Side-chain swaps in a minibinder against a tail fiber protein

The target was a tail fiber protein from Enterobacterales, possibly a single domain of it.

Target sequence: MPFARYFCIFINVGLGEGSALPVGVPVPWPSATPPAGWLKCNGAPFTTSQYPKLATVYPSGVLPDLRGEFLRGWDDGRGVDVGRAILSSQGDAIRNITGKFGNAQLYPAANTDGAFVGSDNVSQTNGLTQSSPGTGNGSVNFRFDASAVVPVASENRPRNVAFNYIVRAA

The starting binder was a 64-residue miniprotein with four helices: SKYKDFYNEYNKLRKKLGKISPKDFKKERDELFKKYGVSEEFFEKLQQQDPETWEEMFKELEKQ

Computed backbone of the complex, before any changes:
Amino acid sequence: MPFARYFCIFINVGLGEGSALPVGVPVPWPSATPPAGWLKCNGAPFTTSQYPKLATVYPSGVLPDLRGEFLRGWDDGRGVDVGRAILSSQGDAIRNITGKFGNAQLYPAANTDGAFVGSDNVSQTNGLTQSSPGTGNGSVNFRFDASAVVPVASENRPRNVAFNYIVRAA
Amino acid sequence: SKYKDFYNEYNKLRKKLGKISPKDFKKERDELFKKYGVSEEFFEKLQQQDPETWEEMFKELEKQ
């Protein structure tokens, strides 16, 4: 009876028809066209009467739009992403960058490094005296520009490779 | 055309995903389909027969 016992195990875990994945699990697919029986996770509604198992997993009758998304573990009360609803979307963000400078003397000429970009725009006005013939120390404009030191884009993102997220529908 | 109005309303509905119950979402989806006379099979047919219109209908890249 060892063959019949192994056959019953496959039936009981839902591995009939050779599928090892539950219906509706998003998986990465390396091309634009899903295999027969699979649907893109592109936010489209699906026919719930045609895909009753999928409708059990997604009672909304739509698949999530996973294009351009990174999947994140659902918080589920852990407190890292407080109150996060499953399947909700979240925009990108960074930690705040703060800093101060003050009590600055702009004599001699400005030195900048990193993301601070500046020029020696020397002019003296009100309350300053020239310390040497021919030039004065004055004001200089500084800019903060992260693109001077890091790659920038319209959103924050890790380095990545894009896959088409698909689900088995039936 | 009426499909532009449909997909604009559908995109508003999509923003509720994860914010309302899945059953309420499906109810609103089905009401929207009835409003515009769209069958559940409409999207499958559109993807197969006119993939360029399909992509324009659900394209949101400009609204990031």
């Amino acid at each position: 009876m060892p063959f019949a016992r192994y056959f019953c195990i496959f039936i009981n875990v839902g591995l009939g028809e050779g599928s090892a994945l539950p219906v509706g699990v998003p998986v990465p697919w390396p091309s634009a066209t899903p295999p027969a029986g699979w649907l893109k996770c592109n936010g489209a509604p699906f026919t719930t009467s045609q895909y009753p198992k999928l409708a059990t997993v997604y009672p909304s009758g739509v698949l999530p739009d996973l294009r351009g998304e990174f999947l994140r573990g659902w918080d589920d009360g852990r407190g890292v992403d407080v109150g996060r609803a499953i399947l909700s979307s979240q925009g990108d963000a960074i930690r705040n960058i703060t800093g101060k400078f003050g009590n600055a003397q702009l004599y001699p000429a400005a030195n900048t490094d990193g993301a601070f970009v500046g020029s020696d725009n020397v002019s003296q006005t009100n309350g300053l005296t020239q310390s040497s013939p021919g030039t004065g120390n004055g004001s200089v404009n500084f800019r903060f520009d992260a693109s001077a030191v890091v790659p920038v884009a319209s959103e924050n993102r890790p380095r990545n490779v894009a896959f088409n997220y698909i689900v088995r529908a039936a | 055309s009426k499909y532009k109005d449909f997909y604009n309303e559908y995109n508003k509905l999509r923003k509720k995903l994860g914010k309302i119950s899945p059953k309420d979402f499906k109810k609103e989806r089905d009401e929207l389909f009835k409003k515009y006379g769209v069958s559940e099979e409409f999207f499958e047919k559109l993807q197969q027969q006119d993939p360029e219109t399909w992509e324009e209908m659900f394209k949101e890249l400009e609204k990031q």

The site consisted mostly of loops, including the target's Asn42 to Thr48, Gln50, Tyr51, Pro59 to Asp65 and Arg67, beside Leu39 and Lys40 in a strand. All structures and binding effects here were model predictions, and experiments might show otherwise. Each variant was made from the current lead, initially the starting design, and compared with it.

The first variant swapped arginine 14 to valine, aspartate 24 to glutamate and phenylalanine 33 to leucine. Arg14 had formed a salt bridge with target Asp65, Phe33 had rested on target Pro45, and Asp24 had made no lasting contact. Modeling suggested that the binder lost much of its affinity. It could not be placed reliably on the target, so the cost of each swap was unclear.

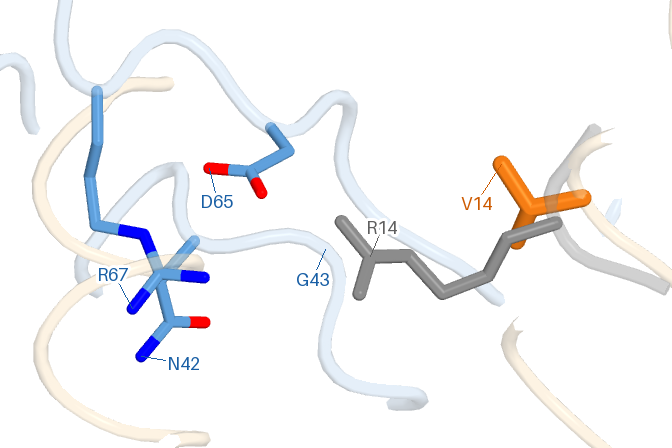
Arginine 14 to valine on the earlier pose near target Gly43, Asp65 and Arg67, with the old side chain gray, the new one orange and target residues blue. Throughout, dashed lines are the polar contacts of just the one model drawn; some don't hold up in repeat predictions, and the text doesn't count them.

Next came tyrosine 10 to leucine and leucine 17 to asparagine. Tyr10 had hydrogen-bonded to the backbone of target Gly43 and leaned on Pro45, while Leu17 had touched target Val62. Compared with the lead, the pair was predicted to reduce affinity sharply. No dependable complex emerged. Leucine lacks tyrosine's hydroxyl, and polar asparagine suits a valine neighbor poorly, so either could have contributed.

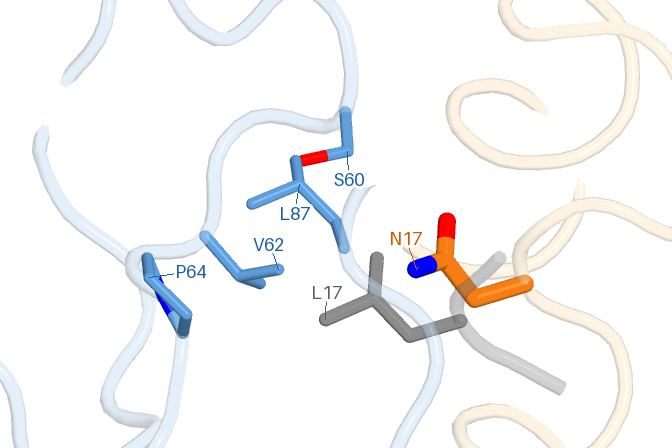
Leucine 17 to asparagine, overlaid on the earlier pose near target Val62 and Pro64.

Tyrosine 10 to isoleucine was paired with glutamate 44 to lysine, replacing the binder's hydrogen-bond partners for target Gly43 and Tyr51. Against the target, this variant showed a large predicted loss in affinity. Its placement was uncertain, but neither new side chain can accept a hydrogen bond as the old ones could, which may have mattered.

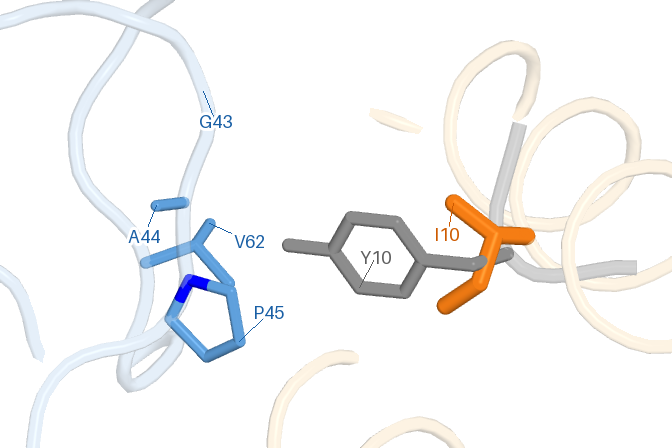
Tyrosine 10 to isoleucine, overlaid on the earlier pose beside target Gly43 and Pro45.

Another variant combined leucine 17 to threonine, glutamate 44 to lysine and phenylalanine 58 to leucine. The old residues had met target Val62, Tyr51 and, only faintly, Arg67, respectively. On this prediction, the swaps would make binding much weaker. The model settled on no clear arrangement; reduced nonpolar surface at 17 and reversed charge at 44 were both plausible causes.

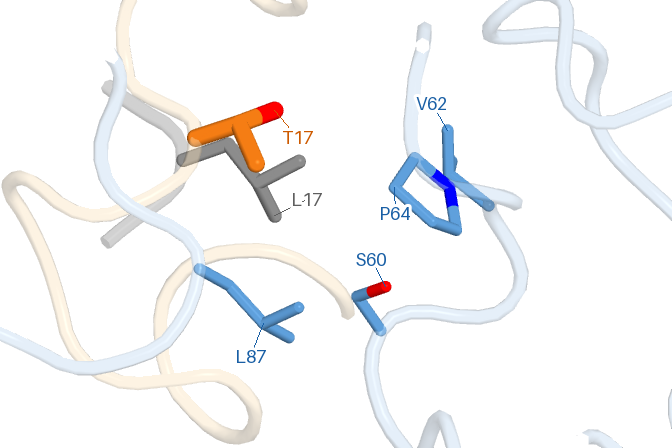
Leucine 17 to threonine, with target Ser60, Val62, Pro64 and Leu87.

Leucine 17 to glutamate came with phenylalanine 33 to leucine and glutamate 40 to aspartate. Leu17 and Phe33 had covered target Val62 and Pro45, and Glu40 had hydrogen-bonded with target Thr47 and Thr48. This variant probably bound far less strongly. With no trustworthy pose, the reasons were conjecture: a charge beside Val62, less cover for Pro45, or an acid too short to reach the threonines.

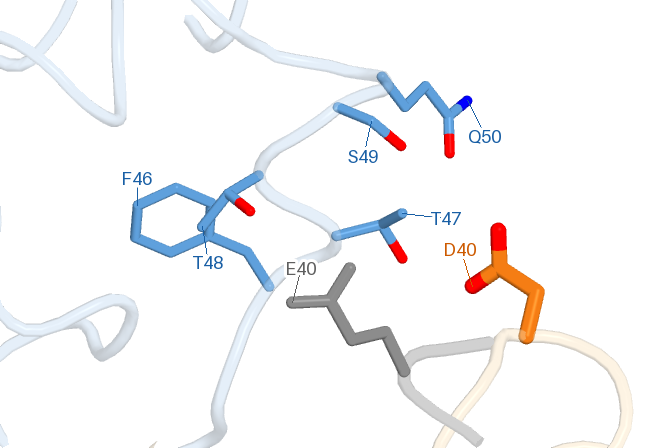
Glutamate 40 to aspartate, overlaid on the earlier pose near target Thr47 and Thr48.

Leucine 17 to phenylalanine, glutamate 40 to glutamine and glutamate 44 to alanine altered the residues facing target Val62, the two threonines and Tyr51. Introducing them decreased the predicted affinity. The binding geometry was unresolved. Position 17 stayed nonpolar but grew bulkier, and alanine could not have kept the hydrogen bond to Tyr51.

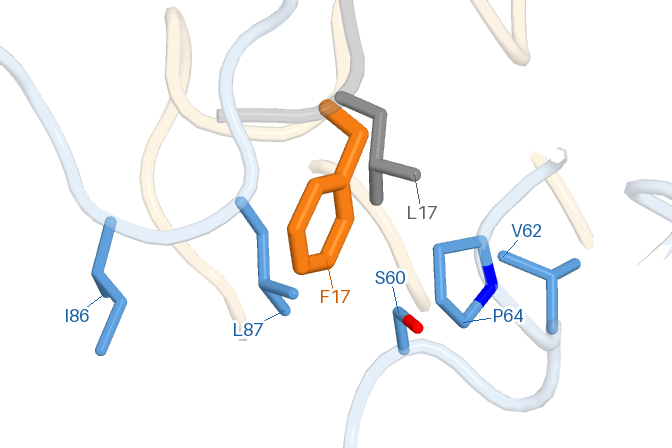
Leucine 17 to phenylalanine, overlaid on the earlier pose near target Val62, Pro64 and Ile86.

The next swaps were glycine 18 to valine, proline 22 to methionine and lysine 26 to methionine. Gly18 had grazed target Ala85, Ile86 and Ser88; Pro22 had lain against Pro59 and Ser60, and Lys26 against Thr48 and Ser60. Modeling indicated a steep drop in affinity. No convincing complex formed. Glycine and proline shape the backbone, so replacing them may have disturbed the binder's loop and the start of its second helix.

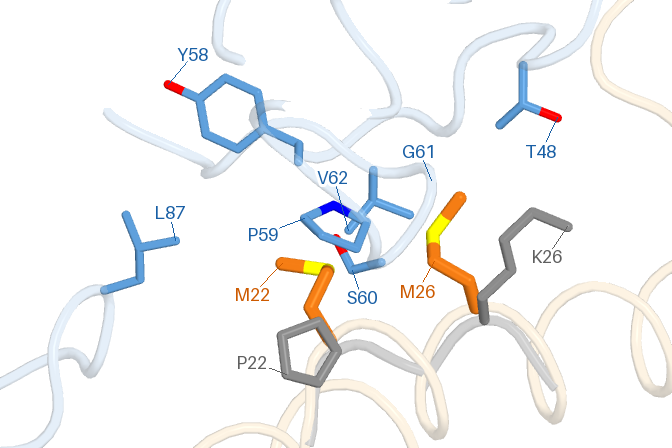
Proline 22 and lysine 26 to methionine, overlaid on the earlier pose near target Thr48, Pro59 and Ser60.

Tyrosine 10 to valine, glutamate 44 to isoleucine and phenylalanine 58 to methionine followed. Tyr10 and Glu44 had bonded to target Gly43 and Tyr51, while Phe58 had only brushed Arg67. Relative to the lead, the set was expected to reduce affinity greatly. The pose was unreliable, but nonpolar replacements could not have supplied either side-chain hydrogen bond.

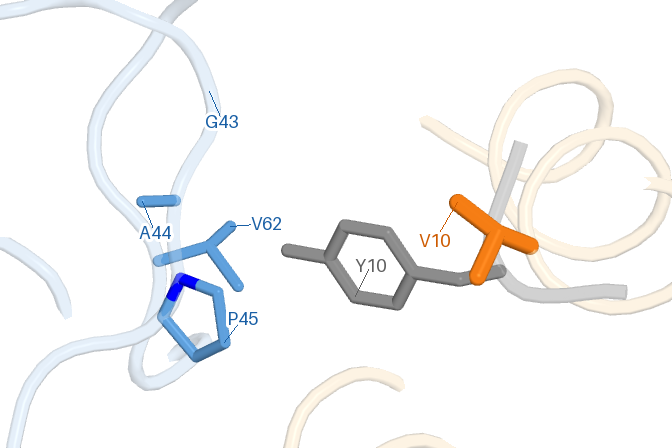
Tyrosine 10 to valine, overlaid on the earlier pose beside target Gly43, Ala44 and Pro45.

Arginine 14 to histidine accompanied phenylalanine 43 to methionine. Arg14 had paired with target Asp65, and Phe43 had pressed against target Pro45. The computed result for this variant was a large loss in affinity. The model could not position it with confidence, leaving no contacts to explain the result.

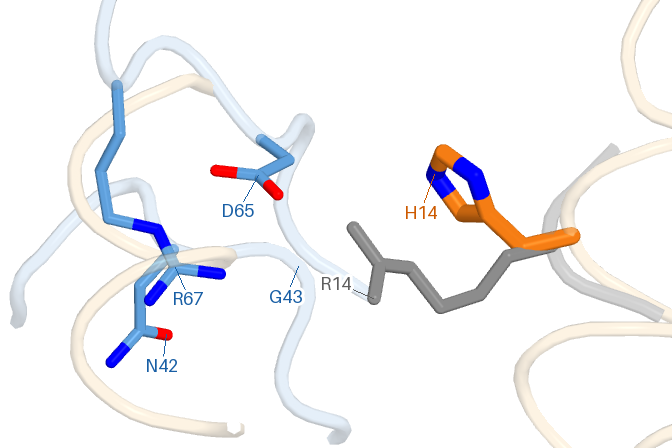
Arginine 14 to histidine, overlaid on the earlier pose near target Asp65 and Arg67.

Arginine 14 to valine was then combined with phenylalanine 25 to valine. Arg14 had bridged to target Asp65 while lying near the like charge of Arg67, and Phe25 had touched target Ser60 and Val62. By this prediction, the pair would make binding stronger, and the variant became the current lead. Val14 sat against target Gly43, and Val25 kept only Ser60. The binder's Arg29 now reached Val62, and its Glu62 formed a salt bridge with target Arg67. Relief of charge repulsion may have helped, but Val14 had also appeared in the first variant, so it was no guarantee of a gain.

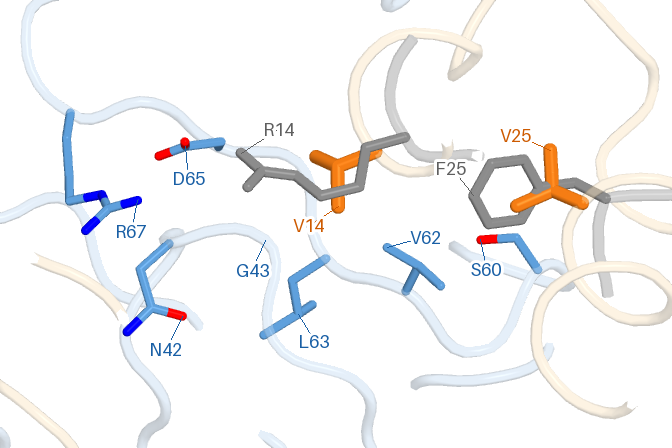
Arginine 14 and phenylalanine 25 to valine, with target Gly43, Ser60, Val62, Asp65 and Arg67.

Leucine 17 to tryptophan was tested alone. In the new lead, Leu17 had rested against target Pro64. The tryptophan variant probably bound much less strongly. No reliable pose was found, but this swap bore sole responsibility. Together with the earlier variants at 17, it hinted that the spot needed a nonpolar side chain of moderate size.

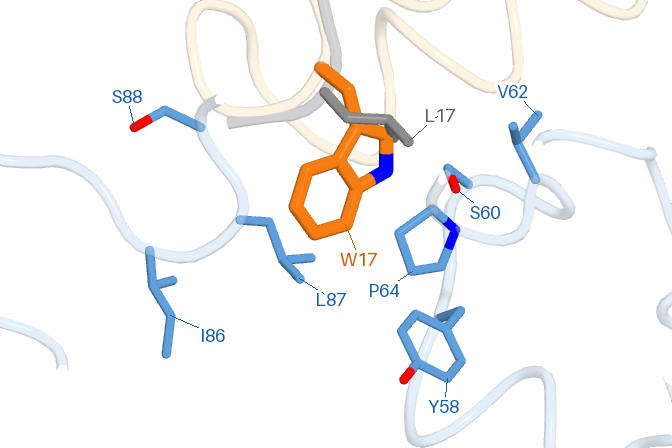
Leucine 17 to tryptophan, overlaid on the earlier pose near target Val62, Pro64 and Ile86.

In the third helix, leucine 46 to methionine, glutamine 47 to asparagine and glutamine 48 to lysine came together. Gln47 had skimmed target Leu39, and the others had made no persistent contact. Introducing these swaps increased the predicted affinity, and all were carried into the new lead. Met46 reached target Pro45 and Asn47 fitted against Leu39 and Ala44, while Lys48 had no stable partner. The added packing seemingly outweighed the loss of salt bridges from binder Glu55 and Glu62 to target Lys40 and Arg67.

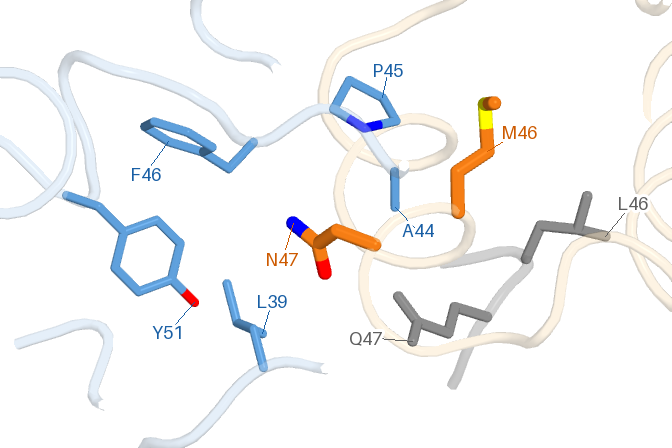
Glutamine 47 to asparagine and leucine 46 to methionine, with the old binder overlaid on the new pose near target Leu39, Ala44 and Pro45.

Glutamine 49 to leucine changed a residue whose backbone had hydrogen-bonded to target Asn42. Modeling suggested that the binder gained affinity, and this variant took over as the lead. Leu49 made no regular contact with the target, so its contacts did not explain the gain. Leucine favors helices and might have steadied the end of the third helix.

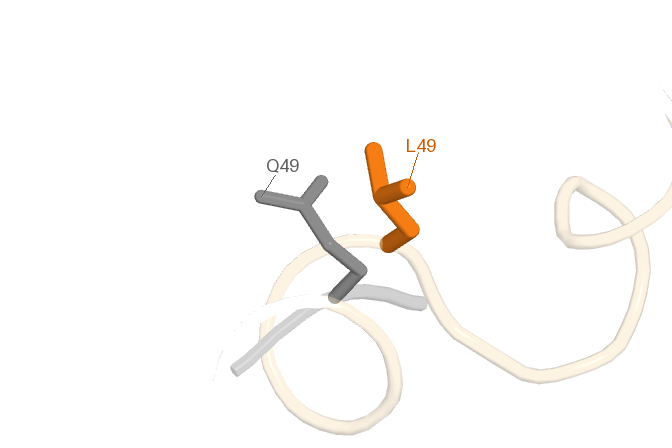
Glutamine 49 to leucine, with no target residue near enough to be drawn.

Phenylalanine 43 to methionine was next joined by proline 51 to glutamate. Phe43 had contacted target Pro45 and Phe46, and Pro51 had nestled against target Asn42 and Arg67. Compared with the lead, the pair was predicted to reduce affinity. Met43 kept only Pro45 and Glu51 held no contact, although binder Asn47 gained a backbone hydrogen bond to target Lys40. Lost packing, or a looser loop without proline, could account for the decline.

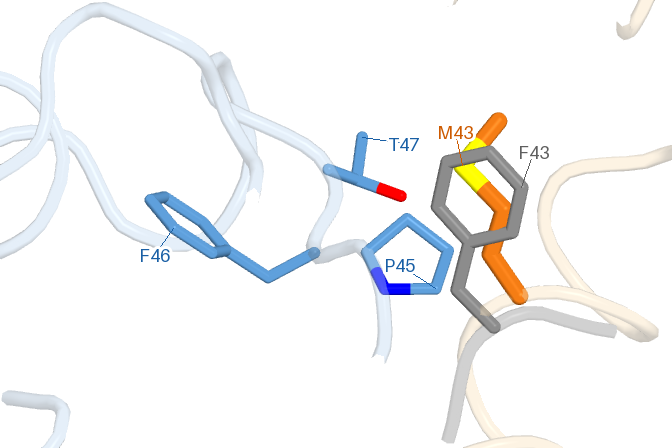
Phenylalanine 43 to methionine, with target Pro45, Phe46 and Thr47.

Glutamate 40 to alanine, glutamate 44 to aspartate and lysine 48 to glutamate formed another set. Glu40 had touched target Thr47, Glu44 had hydrogen-bonded to Gln50 and Tyr51, and the Lys48 backbone had bonded to target Lys40. Against the target, the variant gave a large computed loss in affinity. Its pose was undetermined. Aspartate preserves charge but shortens reach, so length may have mattered at 44.

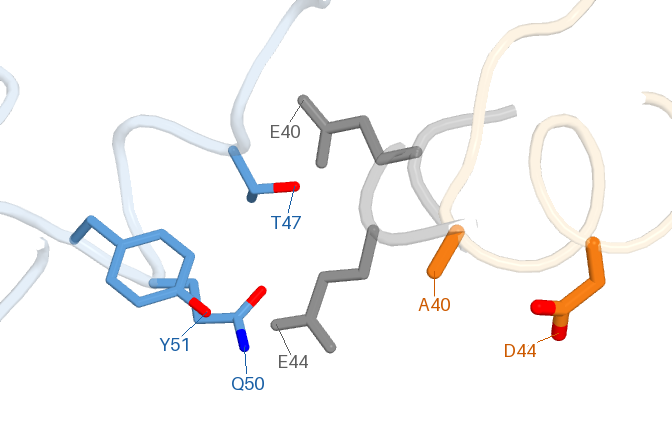
Glutamate 44 to aspartate and glutamate 40 to alanine, overlaid on the earlier pose near target Thr47, Gln50 and Tyr51.

Proline 22 to aspartate was paired with phenylalanine 43 to methionine. Pro22 had met target Pro59 and Ser60, and Phe43 had met Pro45 and Phe46. On this prediction, binding would be little different, and the lead stayed. Both new residues kept those partners. Among other shifts, binder Asp50 gained a salt bridge to target Arg67, while Asn47 lost its grip on Lys40 and Glu52 approached the like charge of Asp65, changes that may have canceled. Since Met43 was tolerated here, suspicion for the earlier decline shifted toward Glu51.

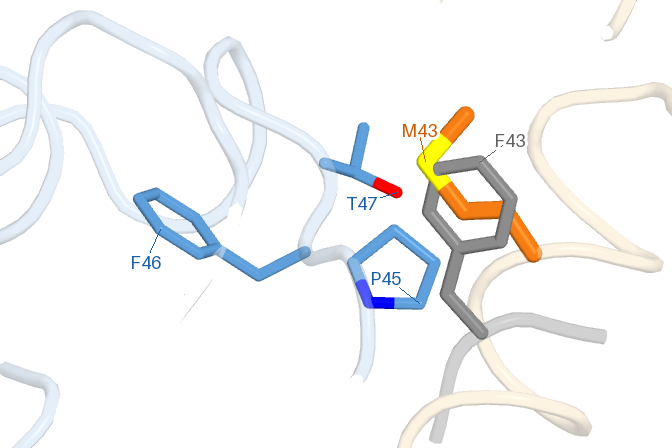
Phenylalanine 43 to methionine beside target Pro45, Phe46 and Thr47.

Proline 22 to arginine, lysine 26 to methionine and glutamate 40 to aspartate replaced residues that had together touched target Pro59, Ser60, Thr48 and Thr47. This variant probably bound far more weakly. No credible pose resulted. Arginine may have been too long for position 22, but Met26 and Asp40 had each appeared in an earlier large predicted loss as well.

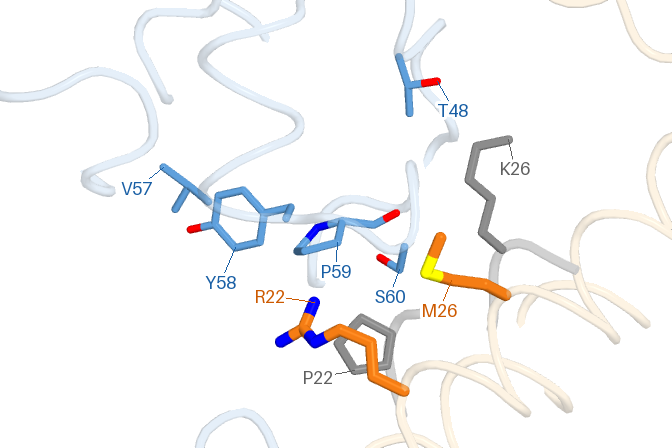
Proline 22 to arginine and lysine 26 to methionine, overlaid on the earlier pose near target Thr48, Pro59 and Ser60.

Asparagine 47 to glutamine came with aspartate 50 to proline and glutamate 52 to lysine. In the lead, Asn47 had touched target Leu39 and Ala44 and hydrogen-bonded with Lys40 and Asn42. Asp50 had lightly brushed Lys40 and Arg67, and Glu52 had formed a salt bridge with Arg67. Introducing the swaps greatly decreased the predicted affinity. Placement was uncertain, but a longer amide could have broken the hydrogen bonds, proline could have distorted the loop, and lysine would be expected to repel Arg67.

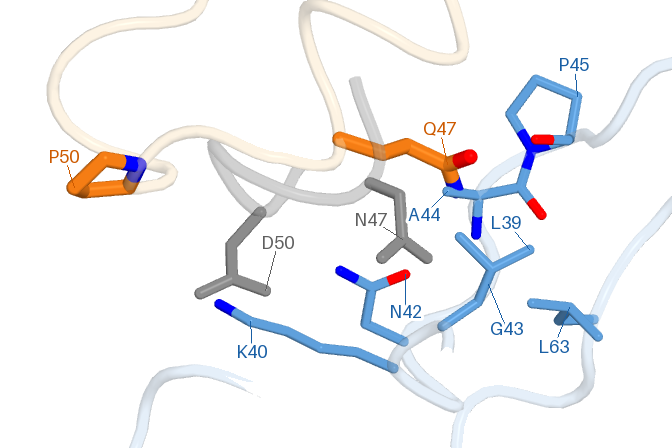
Asparagine 47 to glutamine and aspartate 50 to proline, overlaid on the earlier pose near target Leu39, Lys40 and Asn42.

Proline 22 to aspartate was also tried with phenylalanine 33 to leucine. Pro22 had lain against target Pro59 and Ser60, and Phe33 against Pro45. Modeling suggested a large loss of affinity. Both new residues kept their partners, and the binder's Leu49 backbone bonded to target Lys40, but its Phe43, Glu44 and Met46 lost target Phe46, Gln50 and Pro45, respectively. Because Asp22 had been tolerated before, Leu33 was the likelier cause, perhaps by giving the third helix less support.

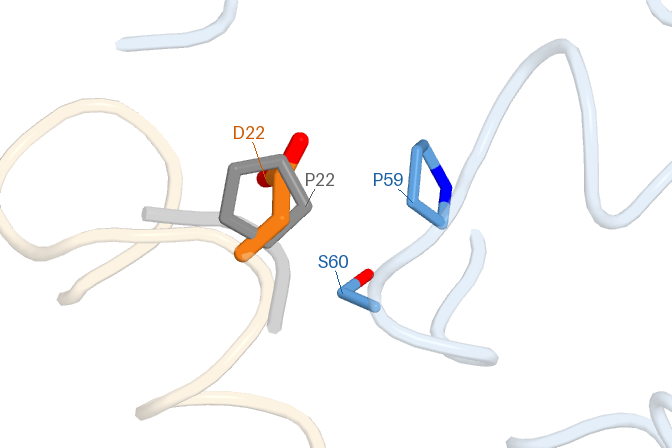
Proline 22 to aspartate, with target Pro59 and Ser60.

The best design overall was the lead that gained Leu49, which also carried Val14, Val25, Met46, Asn47 and Lys48. Its interface was modeled with confidence, and it was predicted to bind far better than the start.

Final sequence: SKYKDFYNEYNKLVKKLGKISPKDVKKERDELFKKYGVSEEFFEKMNKLDPETWEEMFKELEKQ

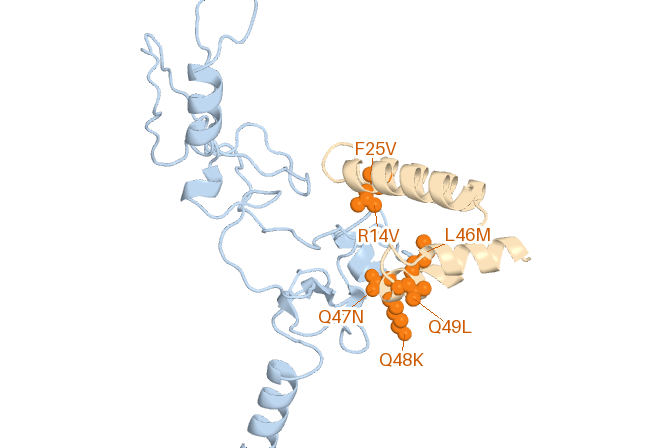
The final complex, with the target pale blue, the binder pale orange and side chains that differ from the start as orange spheres.

The predictions favored a binder that surrounded target Pro45 with large nonpolar and aromatic side chains: Tyr10, Phe33, Phe43, Met46 and Trp54. Polar anchors bordered this cluster, with binder Tyr10 and Arg29 bonding to the target backbone, Glu44 reaching Gln50 and Tyr51, the short amide of Asn47 sitting by Lys40 and Asn42, and Glu52 facing Arg67. Along the target loop from Pro59 to Pro64, the favored binder residues were Leu17, a compact residue at 22, Val25 and Lys26. Valine at 14, glutamate at 40, leucine at 49 and proline at 51 completed the preferred set.

The clearest thing to avoid was tryptophan at 17. Predicted losses also accompanied polar residues at 17, aliphatic residues at 10, leucine at 33, any tested replacement of Glu40 or Glu44, and a positive charge at 52, though those warnings came from combined swaps and were less certain.